Biochemist: The target is an ASCH domain-containing protein from a viral metagenome: MLIISFAWTTAALLAVDDGLDVKTCTRRSWNDDYARMFKAGTQVQGWDRSPRFKGQQVAVISLVQDAYLERTSWMPDKDYKAEGLLWMEKQGIMIRGQHPREFWEQWKAKDEIVYVVRFQVLKRLAPVGVYLPGERVI

The starting design is a 73-residue minibinder: NEEQLRELKAELREAQRELRALQAILQRLKRQGGSKEAIKLIYQLIHMTKEEIEELQGDIRFFERMERERRQQ

Here is the predicted structure of the unmutated complex.
């Protein structure tokens, strides 16, 4: 089964807001051969860190479409929410000292070509509280 | 804070060594006609290791910036 590590976005992956998933997409700098494995209907393990870096599985996600290429300058405004950044803003969570909106604008300005992965969370295997700032930080 | 930065840098060096080893394994498998399943696994490990390296580098840069700012106050 394929694995995606969510690192600093793990809390957003695990969060539910008003009964809905918070994070429903992620963007990755994969080569084409690897990205081709990420197809609609595939179940993927969501991890906080990679297994080789003492991570643990925290979720099961299901891809809702094939991973596809997109320029970061063309990220739709709605993906600020879908990436989990709006939720992080509401929680007061900073990204290495940077406000989520500033992170988003810098990401768009880089104008990189990345693979977009859109998904729904099938199972949550850890509580969001473990991954909030000031709790069990590794 | 110096201890945290030291640990992050050690992890980065280990991850960079691992990436080089994985890339060497991939090249050997391609040359020797390794199974598609083995090649797919190595690709996954390479990409996850690259992503961990990027996270470590971001954390290191952040902590170095915080330390500089703290010392300038």

Where do they meet?

Structural biologist: The binder's second helix, helped by its first, lies across a site mixing the target's Ile3, Trp30, Tyr34 and Phe53 with its positively charged Arg28, Arg49, Arg52 and Arg96. Every structure and binding verdict here comes from computation, not experiment.

Biochemist: How do H47F and F62I change binding?

Structural biologist: The binder's His47 touches target Trp30 and Tyr34 and hydrogen-bonds to Asn31; its Phe62 rests on target Arg96 and Gly97. The swaps erode predicted binding. Phe47 loses the hydrogen bond and Ile62 loses Gly97, and either could matter.

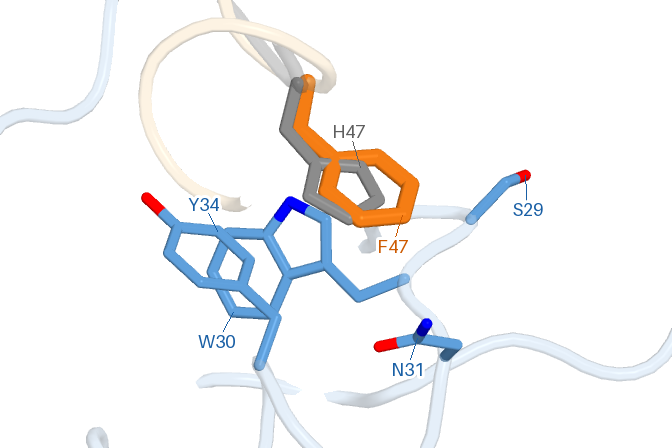
H47F beside target Trp30, Asn31 and Tyr34, with the old side chain gray, the new orange and target residues blue. Only one of the repeated predictions is pictured each time, with dashes for its possible hydrogen bonds; the text follows the consensus of the predictions, so the two can differ.

Biochemist: Is complex formation favoured by E51D with E52Y?

Structural biologist: Binder Glu51 pairs with target Arg28 and hydrogen-bonds to Trp30, while binder Glu52 pairs with target Arg49 and contacts Ser50 and Phe53. Formation is predicted to be strongly disfavoured. Asp51 keeps only Arg28, Tyr52 only Phe53, and binder Glu55 loses its bonds to target Trp8 and Arg96, suggesting the disturbance spreads.

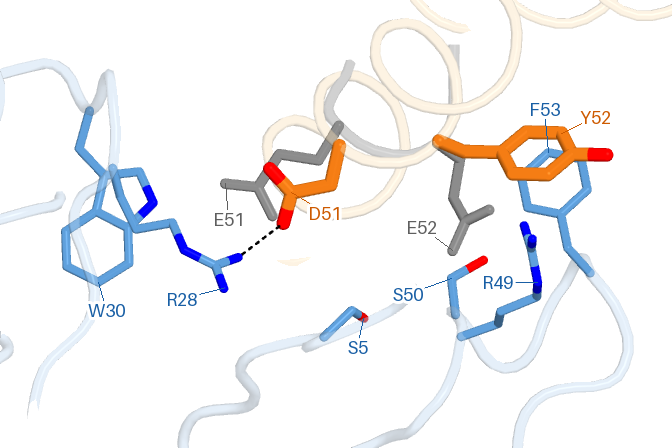
E51D and E52Y with target Arg28, Trp30, Arg49 and Phe53.

Biochemist: After E51V and G58E, how well does it bind?

Structural biologist: Glu51 holds target Arg28, whereas Gly58 just grazes target Arg96. Far less well, the predictions say. No reliable pose emerges, perhaps because valine cannot form a salt bridge.

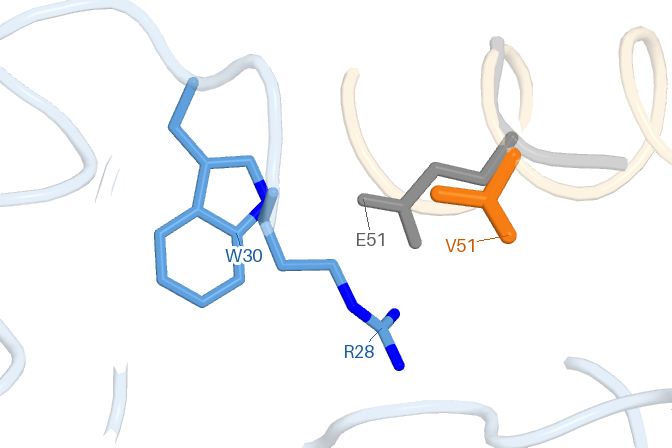
E51V overlaid on the working design's pose, near target Arg28 and Trp30.

Biochemist: What happens to affinity with E51L and E55R?

Structural biologist: One turn from Glu51 and its target partner Arg28, Glu55 contacts target Ala7, Trp8 and Arg96. Predicted affinity falls sharply. The mutant cannot be placed confidently; trading two acids for a hydrophobe and a base plausibly suits this arginine-rich site poorly.

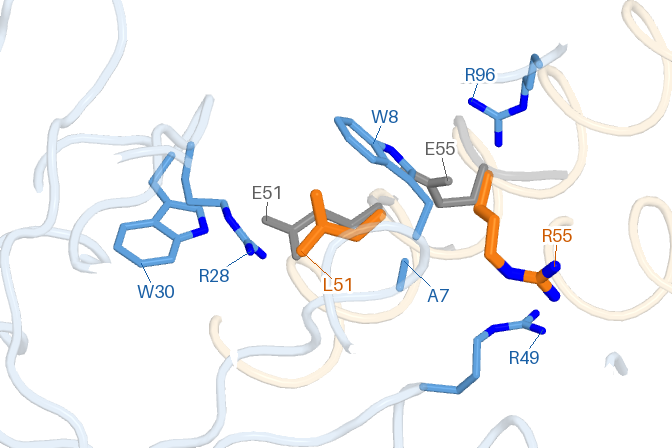
E51L and E55R overlaid on the working design's pose, near target Trp8, Arg28 and Arg96.

Biochemist: Explain how E51Y with E52I changes binding.

Structural biologist: Those glutamates pair with target Arg28 and Arg49. Replacing them severely erodes modelled binding. The pose is uncertain, but neither replacement could balance an arginine's charge.

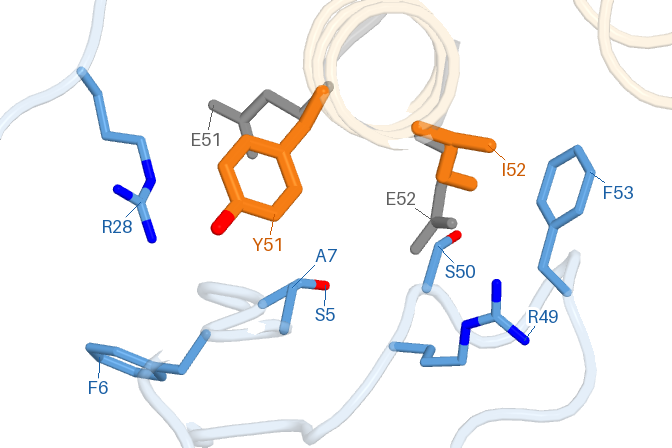
E51Y and E52I with target Arg28, Arg49 and Phe53.

Biochemist: Do E51A and E52Y favour the complex?

Structural biologist: The same two salt bridges are involved, and the complex is computed to be heavily disfavoured. Ala51 only brushes target Ser5 and Ser50, and Tyr52 meets target Arg52 and Phe53. The binder shifts, and its Gln44 leaves target Leu2, Ile3 and Tyr34, as though an anchor is gone.

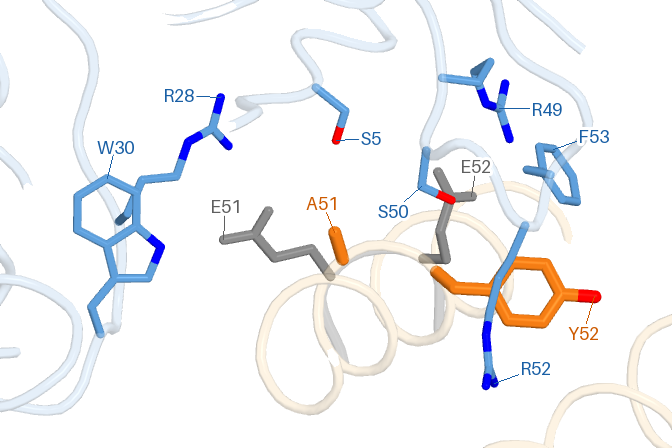
E51A and E52Y with target Ser5, Arg28, Arg52 and Phe53.

Biochemist: How well does the G58N, F62W mutant bind?

Structural biologist: Gly58 skims target Arg96, and Phe62 covers that arginine and Gly97. Probably about as well as before, by prediction. Both new residues lie against Arg96, and Trp62 hydrogen-bonds to its backbone but loses Gly97, possibly an even trade. Neither swap is kept.

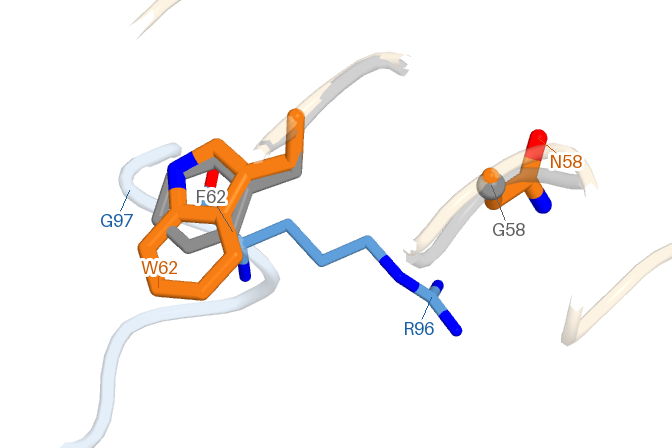
G58N and F62W beside target Arg96 and Gly97.

Biochemist: What do Y43N and G58D do to affinity?

Structural biologist: Tyr43 lightly touches target Asn31, Asp33 and Tyr34, as Gly58 does target Arg96. Expected affinity drops steeply, with no dependable pose. Such faint starting contacts don't explain that.

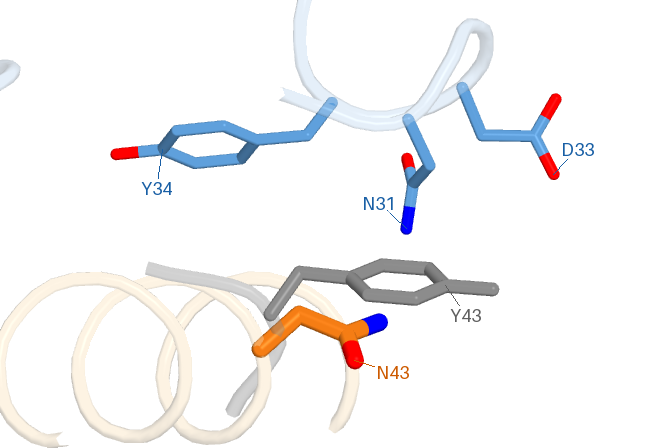
Y43N near target Asn31, Asp33 and Tyr34.

Biochemist: How do A15M and E51Q alter binding?

Structural biologist: Ala15, on the first helix, sits against target Phe53; Glu51 bonds to target Arg28 and Trp30. Predicted binding erodes greatly. Met15 scarcely reaches Phe53, and Gln51 only grazes target Ser5 and Arg28. Glutamine has glutamate's size without its charge, which may be the difference.

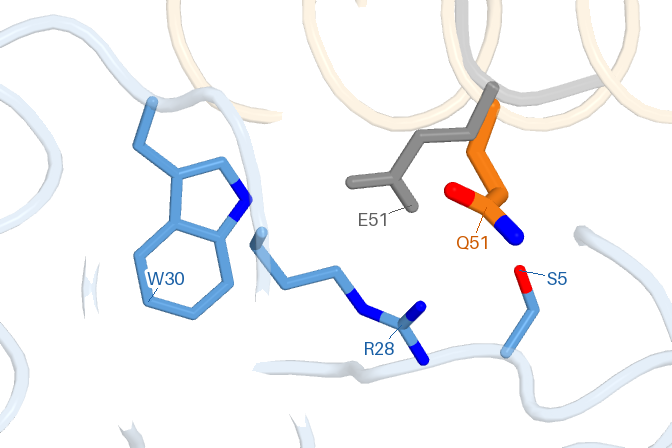
E51Q with target Ser5, Arg28 and Trp30.

Biochemist: Is the complex favoured when E51Q accompanies F62W?

Structural biologist: The original residues engage target Arg28 and Arg96, respectively. The modelled complex is strongly disfavoured and has no trustworthy pose. Since Trp62 is tolerated alongside Asn58, suspicion falls on Gln51.

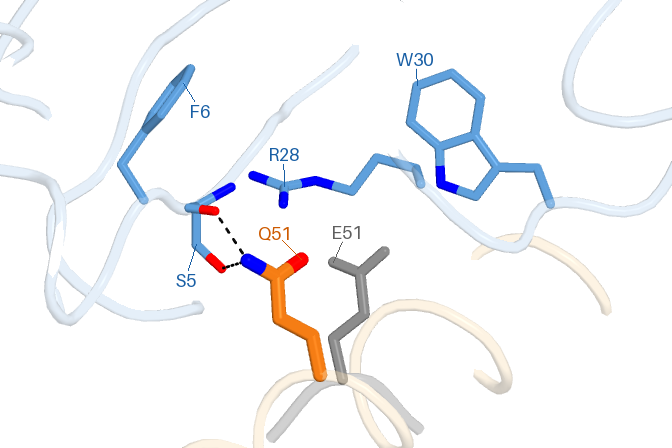
E51Q among target Ser5, Phe6, Arg28 and Trp30.

Biochemist: After E51Q and E52A, how well does it bind?

Structural biologist: These again replace the partners of target Arg28 and Arg49. It is expected to bind much less well. Gln51 hydrogen-bonds to target Ser5 and Arg28, and Ala52 touches only target Phe53. Neutral hydrogen bonds apparently cannot replace the two salt bridges.

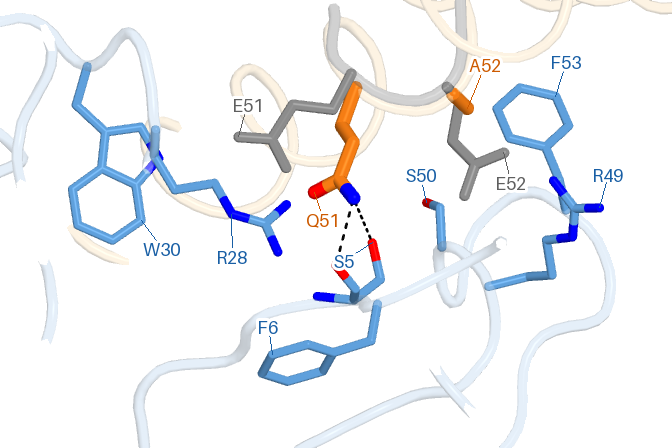
E51Q and E52A with target Ser5, Arg28, Arg49 and Phe53.

Biochemist: What happens to affinity with L45E and E55D?

Structural biologist: Leu45 leans on target Arg52, and Glu55 spans target Ala7, Trp8 and Arg96. Predicted affinity rises, making this the working design. Glu45 adds a salt bridge to Arg52, while the shorter Asp55 keeps only Arg96. The extra charge pair may outweigh the lost contacts, though neither swap is isolated.

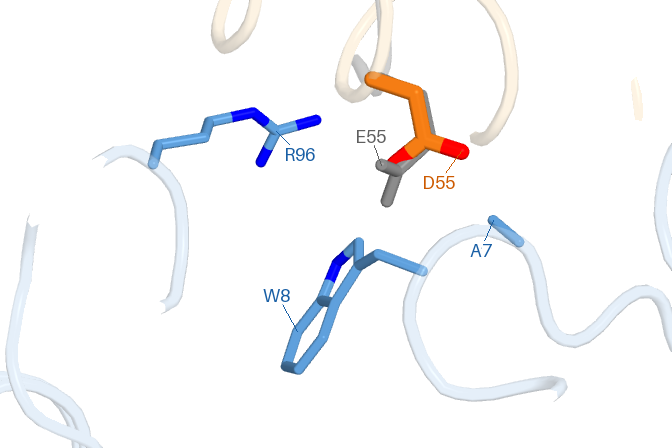
E55D beside target Ala7, Trp8 and Arg96.

Biochemist: How does adding E18T and M48L change binding?

Structural biologist: Glu18 also pairs with target Arg52, and Met48 nestles against target Ile3, Ser50 and Pro51. The swaps boost computed binding, and both stay. Thr18 rests on Arg52, Leu48 keeps Ile3 and Ser50, and binder Gln44 regains target Leu2, lost in the previous mutant. Perhaps Glu45 makes a second acid at Arg52 unnecessary.

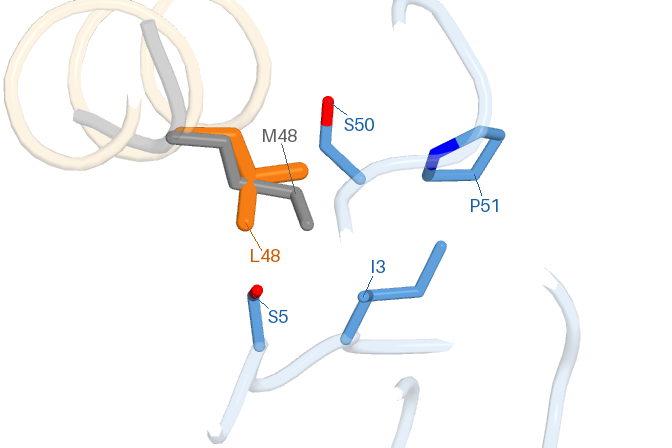
M48L with target Ile3, Ser50 and Pro51.

Biochemist: Do F62A and R65Y favour complex formation?

Structural biologist: Phe62 now touches target Arg96, Gly97 and Ile138, and binder Arg65 hydrogen-bonds to Arg96's backbone. Formation is predicted to be disfavoured, so the working design stands. Ala62 retains only Arg96 and Tyr65 finds no lasting partner, which probably loosens this end.

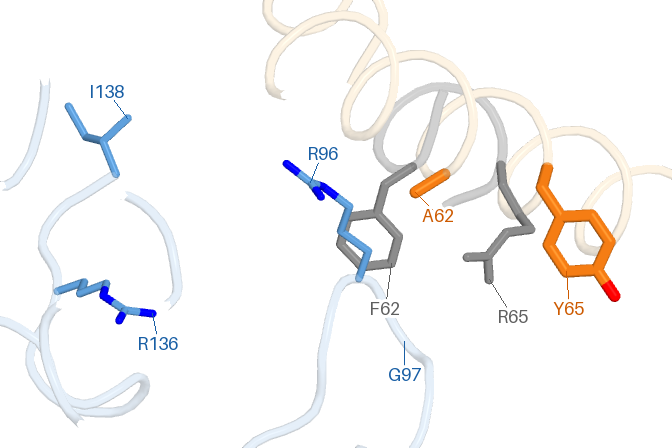
F62A and R65Y near target Arg96, Gly97 and Ile138.

Biochemist: How well does it bind after T49V and E51M?

Structural biologist: Thr49 contacts target Phe53, and Glu51 still holds target Arg28 and Trp30. Far less well, according to the prediction. No convincing pose appears; the missing charge is the likelier cause, although Val49 may contribute.

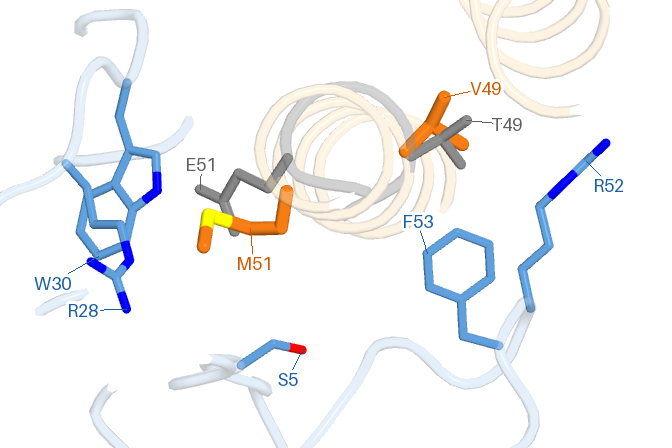
T49V and E51M with target Arg28, Trp30 and Phe53.

Biochemist: What happens to affinity with K40M and E52Y?

Structural biologist: Lys40 touches target Met37; Glu52 pairs with target Arg49 and touches Phe53. Modelled affinity rises, and both swaps are kept. Met40 contacts target Asp33 and Met37, Tyr52 lies against Arg49 and Phe53, and binder Glu51 gains a hydrogen bond to target Ser5. Aromatic packing may compensate for the salt bridge. The earlier Tyr52 mutants lack Glu51, which could explain the contrast, though other positions differ too.

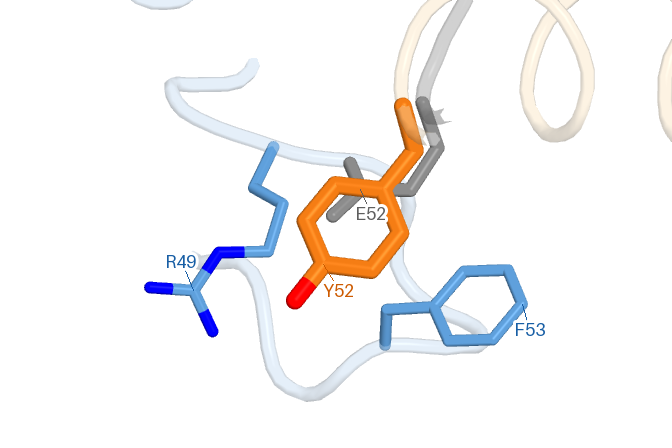
E52Y beside target Arg49 and Phe53.

Biochemist: Which design comes out best?

Structural biologist: That one, predicted to bind far better than the start, with E18T, K40M, L45E, M48L, E52Y and E55D: NEEQLRELKAELREAQRTLRALQAILQRLKRQGGSKEAIMLIYQEIHLTKEYIEDLQGDIRFFERMERERRQQ

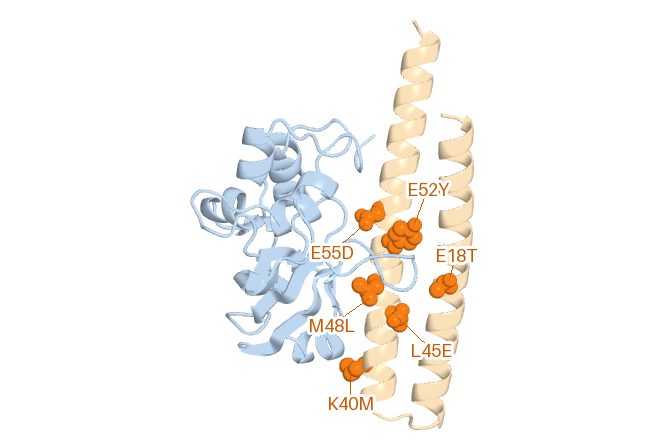
The final complex, target pale blue and binder pale orange, with changed side chains as orange spheres.

Biochemist: So what does this target want?

Structural biologist: The predictions favour acids facing its arginines: binder Glu45, Glu51 and the Asp55–Asp59 pair meet target Arg52, Arg28 and Arg96, respectively. Around them, they favour packing from binder Met40 on target Met37, Leu48 on target Ile3, Tyr52 on target Arg49 and Phe53, and an aromatic ring at 62 on target Arg96. The binder's small Ala15, Thr18 and Thr49 also meet Phe53, while its polar Gln44 and His47 supply hydrogen bonds.

Above all, avoid replacing Glu51: every mutant doing so is predicted to be far worse, even with aspartate or glutamine. Be wary too of losing the ring at 62, removing His47's hydrogen bond, or combining Y43N with G58D. Because the swaps all come in pairs, each single-position preference remains an inference.